The target is a DUF4262 domain-containing protein from Nocardiaceae.

Target sequence: MCKMCRGFGVDNYIDDVRATIETFGWALQYVESEVDRDGIHPAFCYTVGLTDLGSPEIVVTGRGPRESSMILNALGTSVASGMLDIESGIGCAAAGFDLLAIDVPDCADILYVASDVYGTGRFSAVQAVWRDLEGALPWEGIPSTVVQPILGPVPF

Starting minibinder sequence: REREYRFFGFSGSAFEEAFERFVERYVERYGIDVDDMSEEELDAFLDRAFYAFLDYLAYRRRLRRQ

Backbone model:
Amino acid sequence: MCKMCRGFGVDNYIDDVRATIETFGWALQYVESEVDRDGIHPAFCYTVGLTDLGSPEIVVTGRGPRESSMILNALGTSVASGMLDIESGIGCAAAGFDLLAIDVPDCADILYVASDVYGTGRFSAVQAVWRDLEGALPWEGIPSTVVQPILGPVPF
Amino acid sequence: REREYRFFGFSGSAFEEAFERFVERYVERYGIDVDDMSEEELDAFLDRAFYAFLDYLAYRRRLRRQ
């Protein structure tokens, strides 16, 4: 693919992301679910821009694009307004979901847009883990990390 | 950008083939008509798709460890 060999054209998307951050406060990167030889990989979505506010970026897994954007935009608004200081171990609510923040270690190895905007080692990330309709976290019984993959160590 | 294929364990041609298949799925999923794009629009689209591909590969790698 000529694109992968060019080098300079790849940075146009990052420039667009930077413009979105400047205009709106943060950008969202959504990665659709995929099925491959290893199985089903549920979708994930993350913010790029909350680092400018002294906050970790926030990741959600296992939700479609509409719900992911609703959750992350609500959390981003709360961070930007000073109402939320999200960090590992913090419980919060957004967009009708009850959430638990957990650390995402080695986040630069998984959040490529944020890595190119900020640089390796210059940002951190948490995952906002949603409770199911019965209030359960994925590691608490029937809800499964297959539906909502967990990107870091479980706090308990 | 050439470092990415080595990090994910591809040869150069295998990486390009994987990206091409990813782009085909991406186009189909979002209903994108690449034939209607200008050269500039196509370049921007491929930039976006490339980052989505890298994110997918990294996510897949993370999930394999679980």
């Amino acid at each position: 693919m000529c694109k992968m060999c060019r080098g300079f054209g790849v940075d146009n998307y990052i420039d667009d992301v930077r413009a979105t951050i400047e205009t709106f406060g943060w950008a969202l990167q959504y990665v659709e679910s995929e099925v491959d030889r290893d199985g089903i990989h549920p979708a994930f979505c993350y913010t790029v821009g909350l680092t400018d506010l002294g906050s970790p970026e926030i990741v959600v897994t296992g939700r479609g694009p509409r719900e992911s954007s609703m959750i992350l935009n609500a959390l981003g608004t709360s961070v930007a307004s000073g109402m939320l200081d999200i960090e590992s171990g913090i419980g919060c609510a957004a967009a009708g979901f009850d959430l638990l923040a957990i650390d995402v270690p080695d986040c630069a190895d998984i959040l490529y847009v944020a890595s190119d905007v900020y640089g390796t080692g210059r940002f951190s990330a948490v995952q906002a883990v949603w409770r199911d309709l019965e209030g359960a976290l994925p590691w608490e019984g029937i809800p499964s990390t297959v539906v909502q993959p967990i990107l870091g160590p479980v706090p308990f | 950008r050439e470092r990415e294929y080595r990090f994910f364990g591809f040869s150069g041609s295998a990486f390009e083939e994987a990206f091409e298949r990813f782009v085909e799925r991406y186009v189909e999923r979002y209903g994108i008509d690449v034939d209607d794009m200008s050269e500039e629009e196509l370049d921007a689209f491929l930039d976006r798709a490339f980052y989505a591909f890298l994110d997918y590969l990294a996510y897949r790698r993370r999930l394999r460890r679980q």

All structures and outcomes described here are computational predictions, not laboratory measurements.

## Step 1: Y30H

Against the starting design, the Y30H variant, changed in binder helix 2, is predicted to bind tighter. Histidine, like tyrosine, rests against target E32 and hydrogen-bonds to it. Nearby, binder Y26 now meets E32, and binder R29 forms a salt bridge with it, giving up its packing there and a hydrogen bond to the target S33 backbone. Further away, binder F19 gains target F8, while binder R1 loses target V10. The smaller ring may let its neighbours settle better around the glutamate. Y30H is carried forward as the baseline.

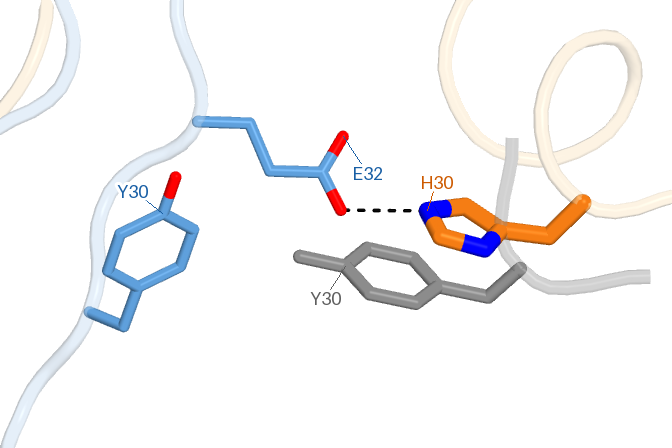
Y30H beside target Y30 and E32, with the old side chain in gray, the new one in orange and target residues in blue. Only one of the repeated predictions is pictured each time, with dashes for its possible hydrogen bonds; the description keeps to bonds found in a majority of the models.

## Step 2: Y51D

Under Y51D, in binder helix 3, the modelled interaction is strongly disfavoured. The tyrosine lies among target V10, Y13, I14, Y112 and V113, and both touches and hydrogen-bonds to D116. With aspartate, the binder adopts a different pose, in which this residue only grazes target P65. A short, charged side chain probably cannot fill this largely hydrophobic site, and D116 may repel it. The baseline keeps tyrosine.

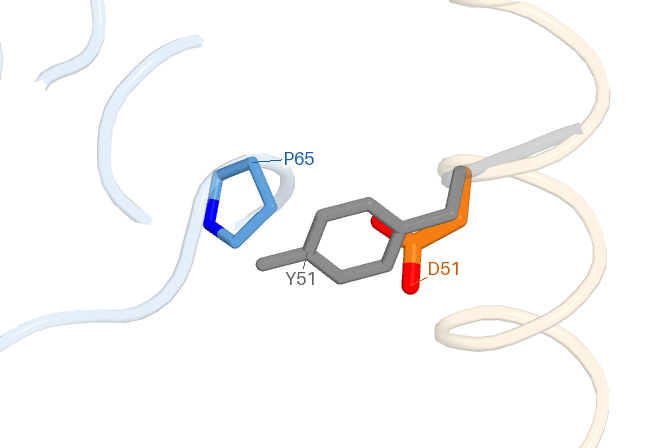
Y51D with target P65, the old binder laid onto the new pose.

## Step 3: E16L

In the E16L variant, the predicted interaction is essentially preserved. This helix 2 glutamate sits against target M4, which leucine hardly reaches. Binder F15 and F50 also lose M4, and the salt bridge from binder D43 to target K3 disappears. These contacts near the target's N-terminus appear to contribute little, and the change is not kept.

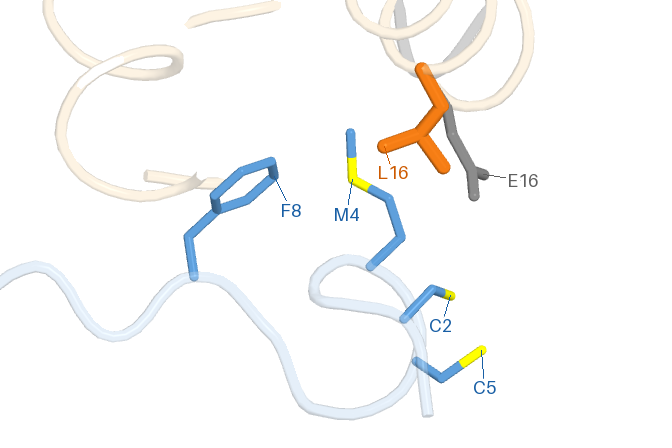
E16L with target C2, M4, C5 and F8.

## Step 4: R64G

The R64G variant and the baseline are expected to bind about equally. Near the end of helix 3, the arginine forms a salt bridge with target D38, whereas glycine makes no lasting contact. Binder F19 also loses target M4 and F8, and binder F50 loses M4. The salt bridge seems dispensable, as ion pairs at an interface's edge often are. The baseline stands.

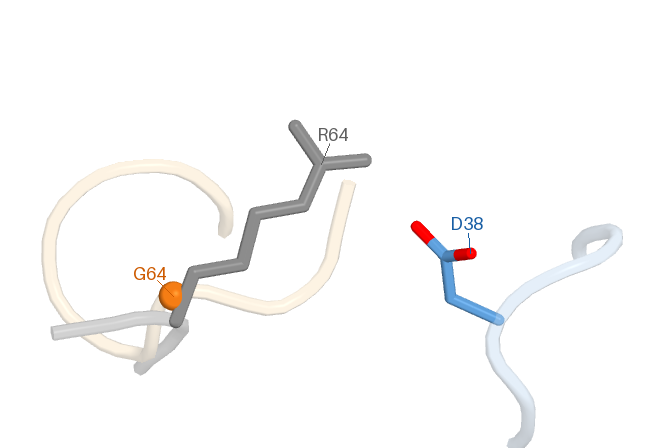
R64G with target D38.

## Step 5: Y51L

With Y51L, interaction with the target is predicted to be disfavoured. Leucine retains target V10, Y13 and V113, but loses I14, Y112 and D116, including the hydrogen bond. Hydrophobic character alone therefore seems insufficient at this helix 3 position: the site probably rewards the reach of the ring, its hydroxyl, or both. Tyrosine stays.

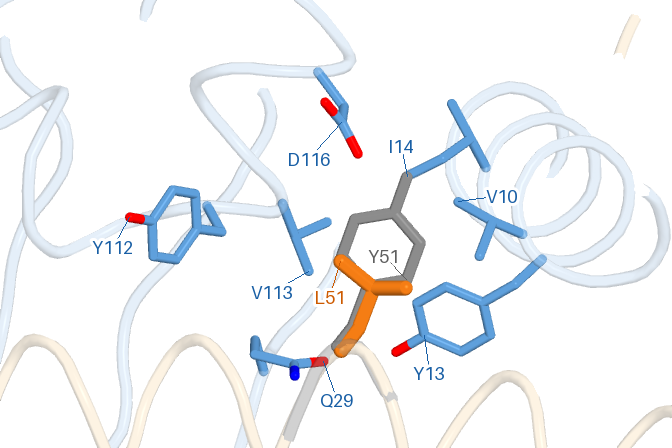
Y51L among target V10, Y13, I14, Q29, Y112, V113 and D116.

## Step 6: Y59M

In the Y59M variant, the computed interaction is strengthened. The helix 3 tyrosine touches target H41, P42, F44, P149 and L151 and hydrogen-bonds to the P42 backbone. Methionine keeps only F44 and L151, so added contacts cannot explain the gain. One possibility is that a slimmer, nonpolar side chain fits this hydrophobic patch more comfortably than a bulky ring. Y59M joins Y30H in the baseline.

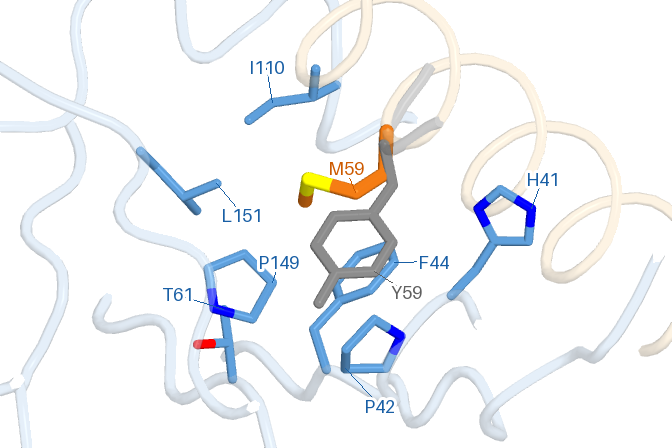
Y59M with target residues including H41, P42, F44, P149 and L151.

## Step 7: F22K

Compared with the new baseline, the F22K variant is predicted to bind far more weakly. The helix 2 phenylalanine lies against target E34, and with lysine the binder cannot be placed reliably. Although lysine could in principle pair with that glutamate, the ring may be needed to support the binder's own helical packing. The change is discarded.

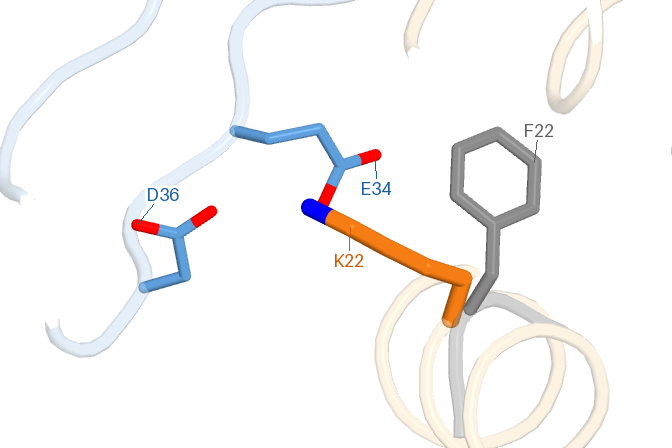
F22K with target E34 and D36, the variant laid onto the earlier design's pose.

## Step 8: R64L

Under R64L, the modelled interaction is largely unaffected. Leucine gives up the salt bridge to target D38 and only brushes that residue. Together with the glycine result, this suggests that the position needs neither a charge nor a large side chain. The baseline retains arginine.

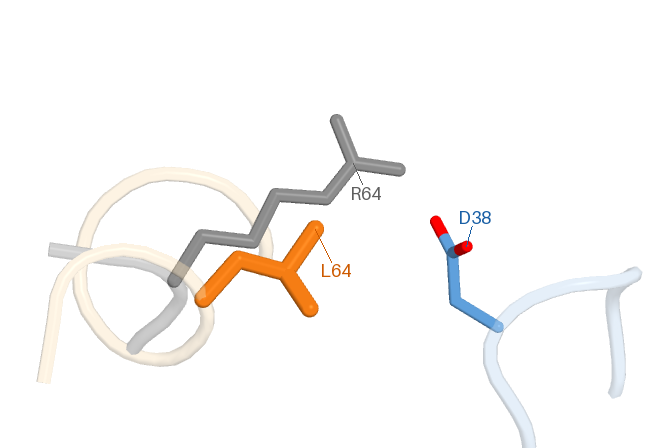
R64L with target D38.

## Step 9: Y51K

In the Y51K variant, the predicted interaction is greatly weakened. Where tyrosine spans the target helices bearing Y13 and Y112, lysine yields no dependable binding arrangement. Any attraction to target D116 presumably fails to repay the cost of burying a charge among hydrophobic residues. Both charged replacements thus fare worse than leucine, and tyrosine again stays.

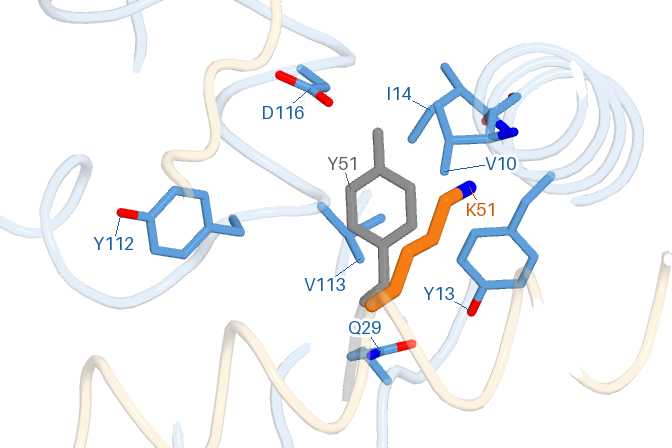
Y51K among target residues including V10, Y13, Y112 and D116, the variant laid onto the earlier design's pose.

## Step 10: D43N

Set against the baseline, the D43N variant has about the same computed binding strength. The salt bridge from this helix 3 aspartate to target K3 gives way to a backbone hydrogen bond with the same residue. The negative charge appears unnecessary here, but its removal brings no gain and is not adopted.

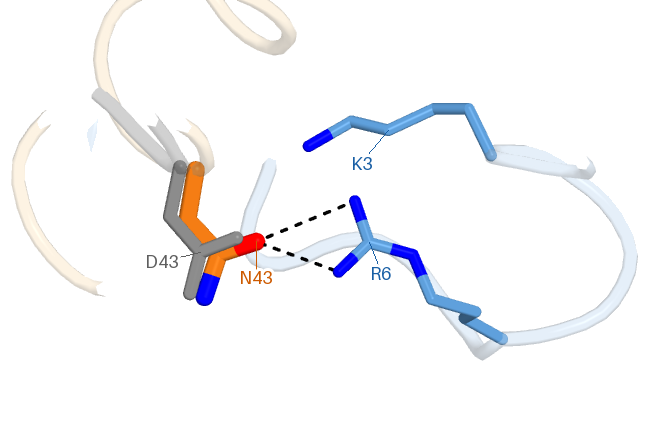
D43N with target K3 and R6.

## Step 11: E16D

With E16D, the interaction is expected to be essentially unaffected. In the current baseline, the glutamate contacts target C2 and M4. The shorter aspartate only skims M4, and binder L46 loses target K3. As with leucine at this position, looser contact with the target's N-terminus seems to cost little. Glutamate is retained.

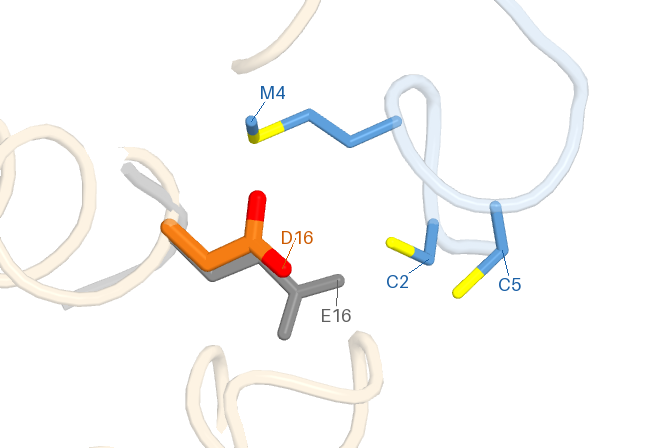
E16D with target C2, M4 and C5.

## Step 12: M59V

In the M59V variant, the modelled interaction is preserved. Valine, although shorter and branched, meets target F44 and L151 as methionine does. This supports the inference that the patch needs a modest nonpolar side chain more than a particular shape. Methionine remains in the baseline.

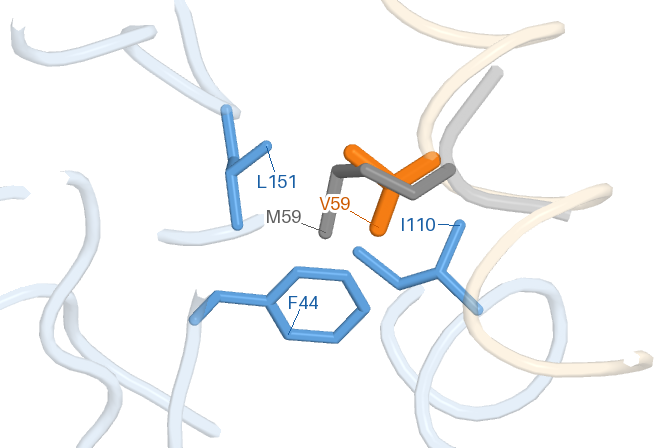
M59V with target F44, I110 and L151.

## Step 13: F7K

Relative to the baseline, the F7K variant is predicted to bind much more weakly. The helix 1 phenylalanine makes only glancing contact with target Y112, yet lysine leaves the binder without a reliable placement. So slight a contact does not explain the loss, which may instead reflect a role for the ring in holding the binder's helices together. The change is rejected.

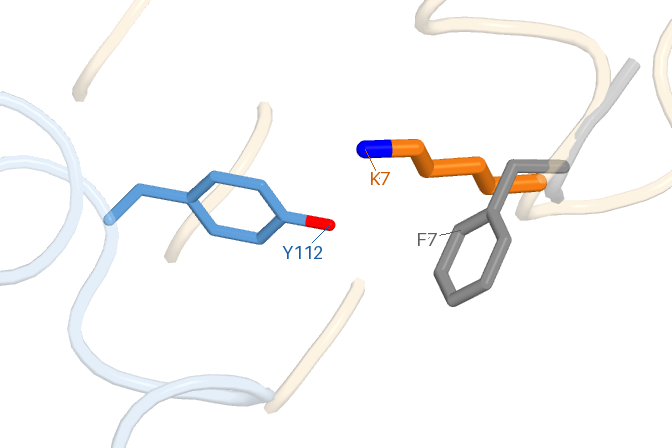
F7K with target Y112, the variant laid onto the earlier design's pose.

## Step 14: F50V

Under F50V, the computed interaction is about unchanged. The helix 3 phenylalanine rests on target M4 and V10, while valine has no persistent partner. Binder E16, D47 and Y51 lose target M4, G9 and V10, respectively, but binder E4 now touches and hydrogen-bonds to target Y112. Either the lost contacts matter little or the new ones offset them. The baseline keeps phenylalanine.

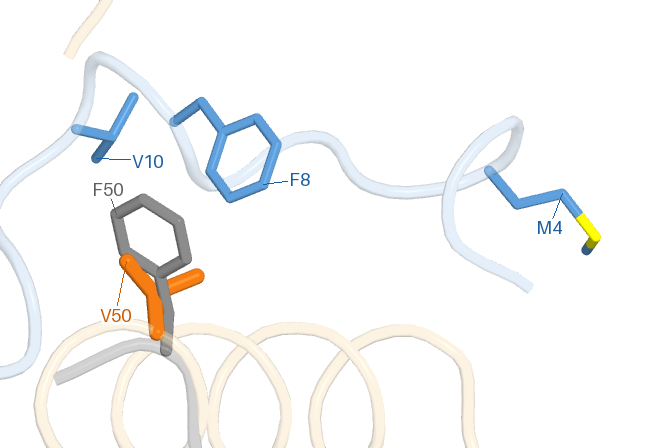
F50V with target M4, F8 and V10.

## Step 15: F8Y

In the binder's F8Y variant, the predicted interaction is maintained. The helix 1 phenylalanine leans on target Y112, whereas tyrosine makes no consistent contact with the target. This particular aromatic contact appears optional, and the change is not carried forward.

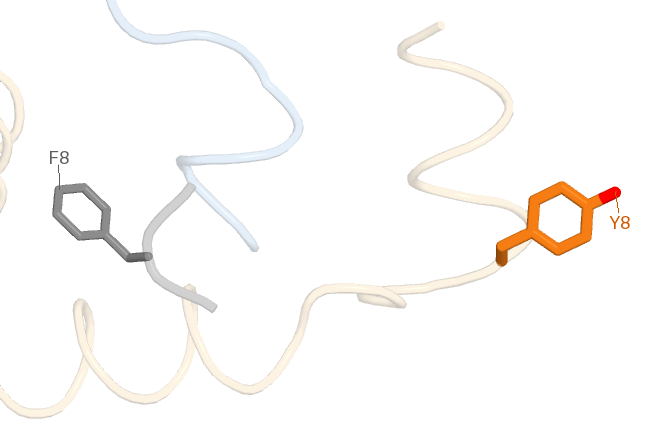
F8Y, with the old binder laid onto the new pose and no target residue close enough to draw.

## Step 16: D55P

The D55P variant is expected to bind far more weakly than the baseline. The aspartate hydrogen-bonds to target Q29, Y46 and the Y112 backbone while lying against V31, F44 and Y46. With proline, no trustworthy pose emerges. Proline cannot reproduce this polar network and is also likely to distort helix 3, effects that this step cannot separate. Aspartate stays.

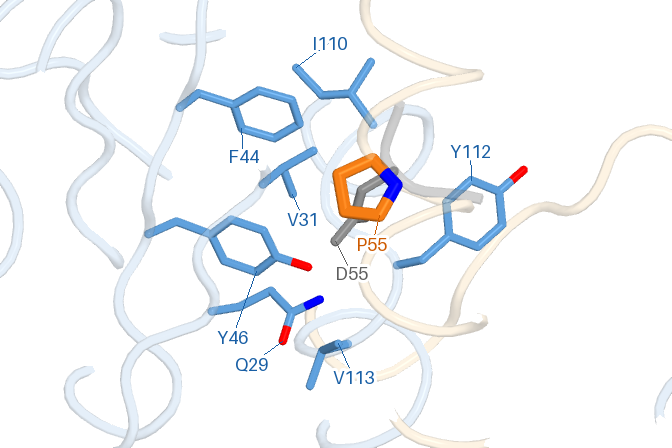
D55P with target residues including Q29, V31, F44, Y46 and Y112, the variant laid onto the earlier design's pose.

## Step 17: R1I

With R1I, the modelled interaction is strongly disfavoured. The arginine, in the binder's N-terminal loop, touches target V10, and the isoleucine variant cannot be positioned with confidence. The contacts do not explain this, since isoleucine should suit a valine neighbour and the Y30H variant improves while losing the same contact. Arginine is kept.

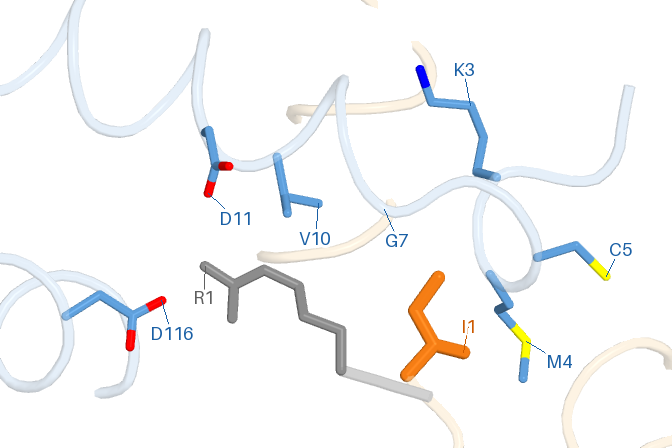
R1I with target residues including K3, M4, V10 and D11, the variant laid onto the earlier design's pose.

## The resulting design and the target's preferences

The best design combines Y30H and Y59M and is predicted to bind far better than the starting one.

Final sequence: REREYRFFGFSGSAFEEAFERFVERYVERHGIDVDDMSEEELDAFLDRAFYAFLDYLAMRRRLRRQ

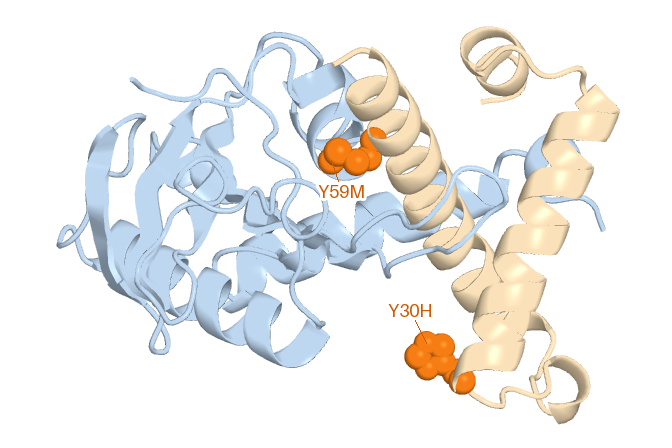
The whole final complex, with the target in pale blue, the binder in pale orange and the side chains changed by Y30H and Y59M as orange spheres.

The predictions favour an interface carried by binder helix 3. Position 51 does best with tyrosine, which covers the hydrophobic site around target Y13 and Y112 and hydrogen-bonds to D116. Aspartate at binder position 55 suits target Q29 and Y46, although only proline is compared with it. Binder position 59 favours a modest nonpolar residue, methionine or valine, against target F44 and L151. On helix 2, histidine is preferred to tyrosine at position 30, beside binder arginines that pair with target E32 and E34.

Binder positions 8, 16, 43, 50 and 64 tolerate the replacements tried, without predicted gain. The predictions argue against charge or a smaller aliphatic residue at position 51, proline at 55, lysine in place of binder F7 or F22, and isoleucine in place of binder R1. These last three positions show that a residue with little target contact is not necessarily free to change.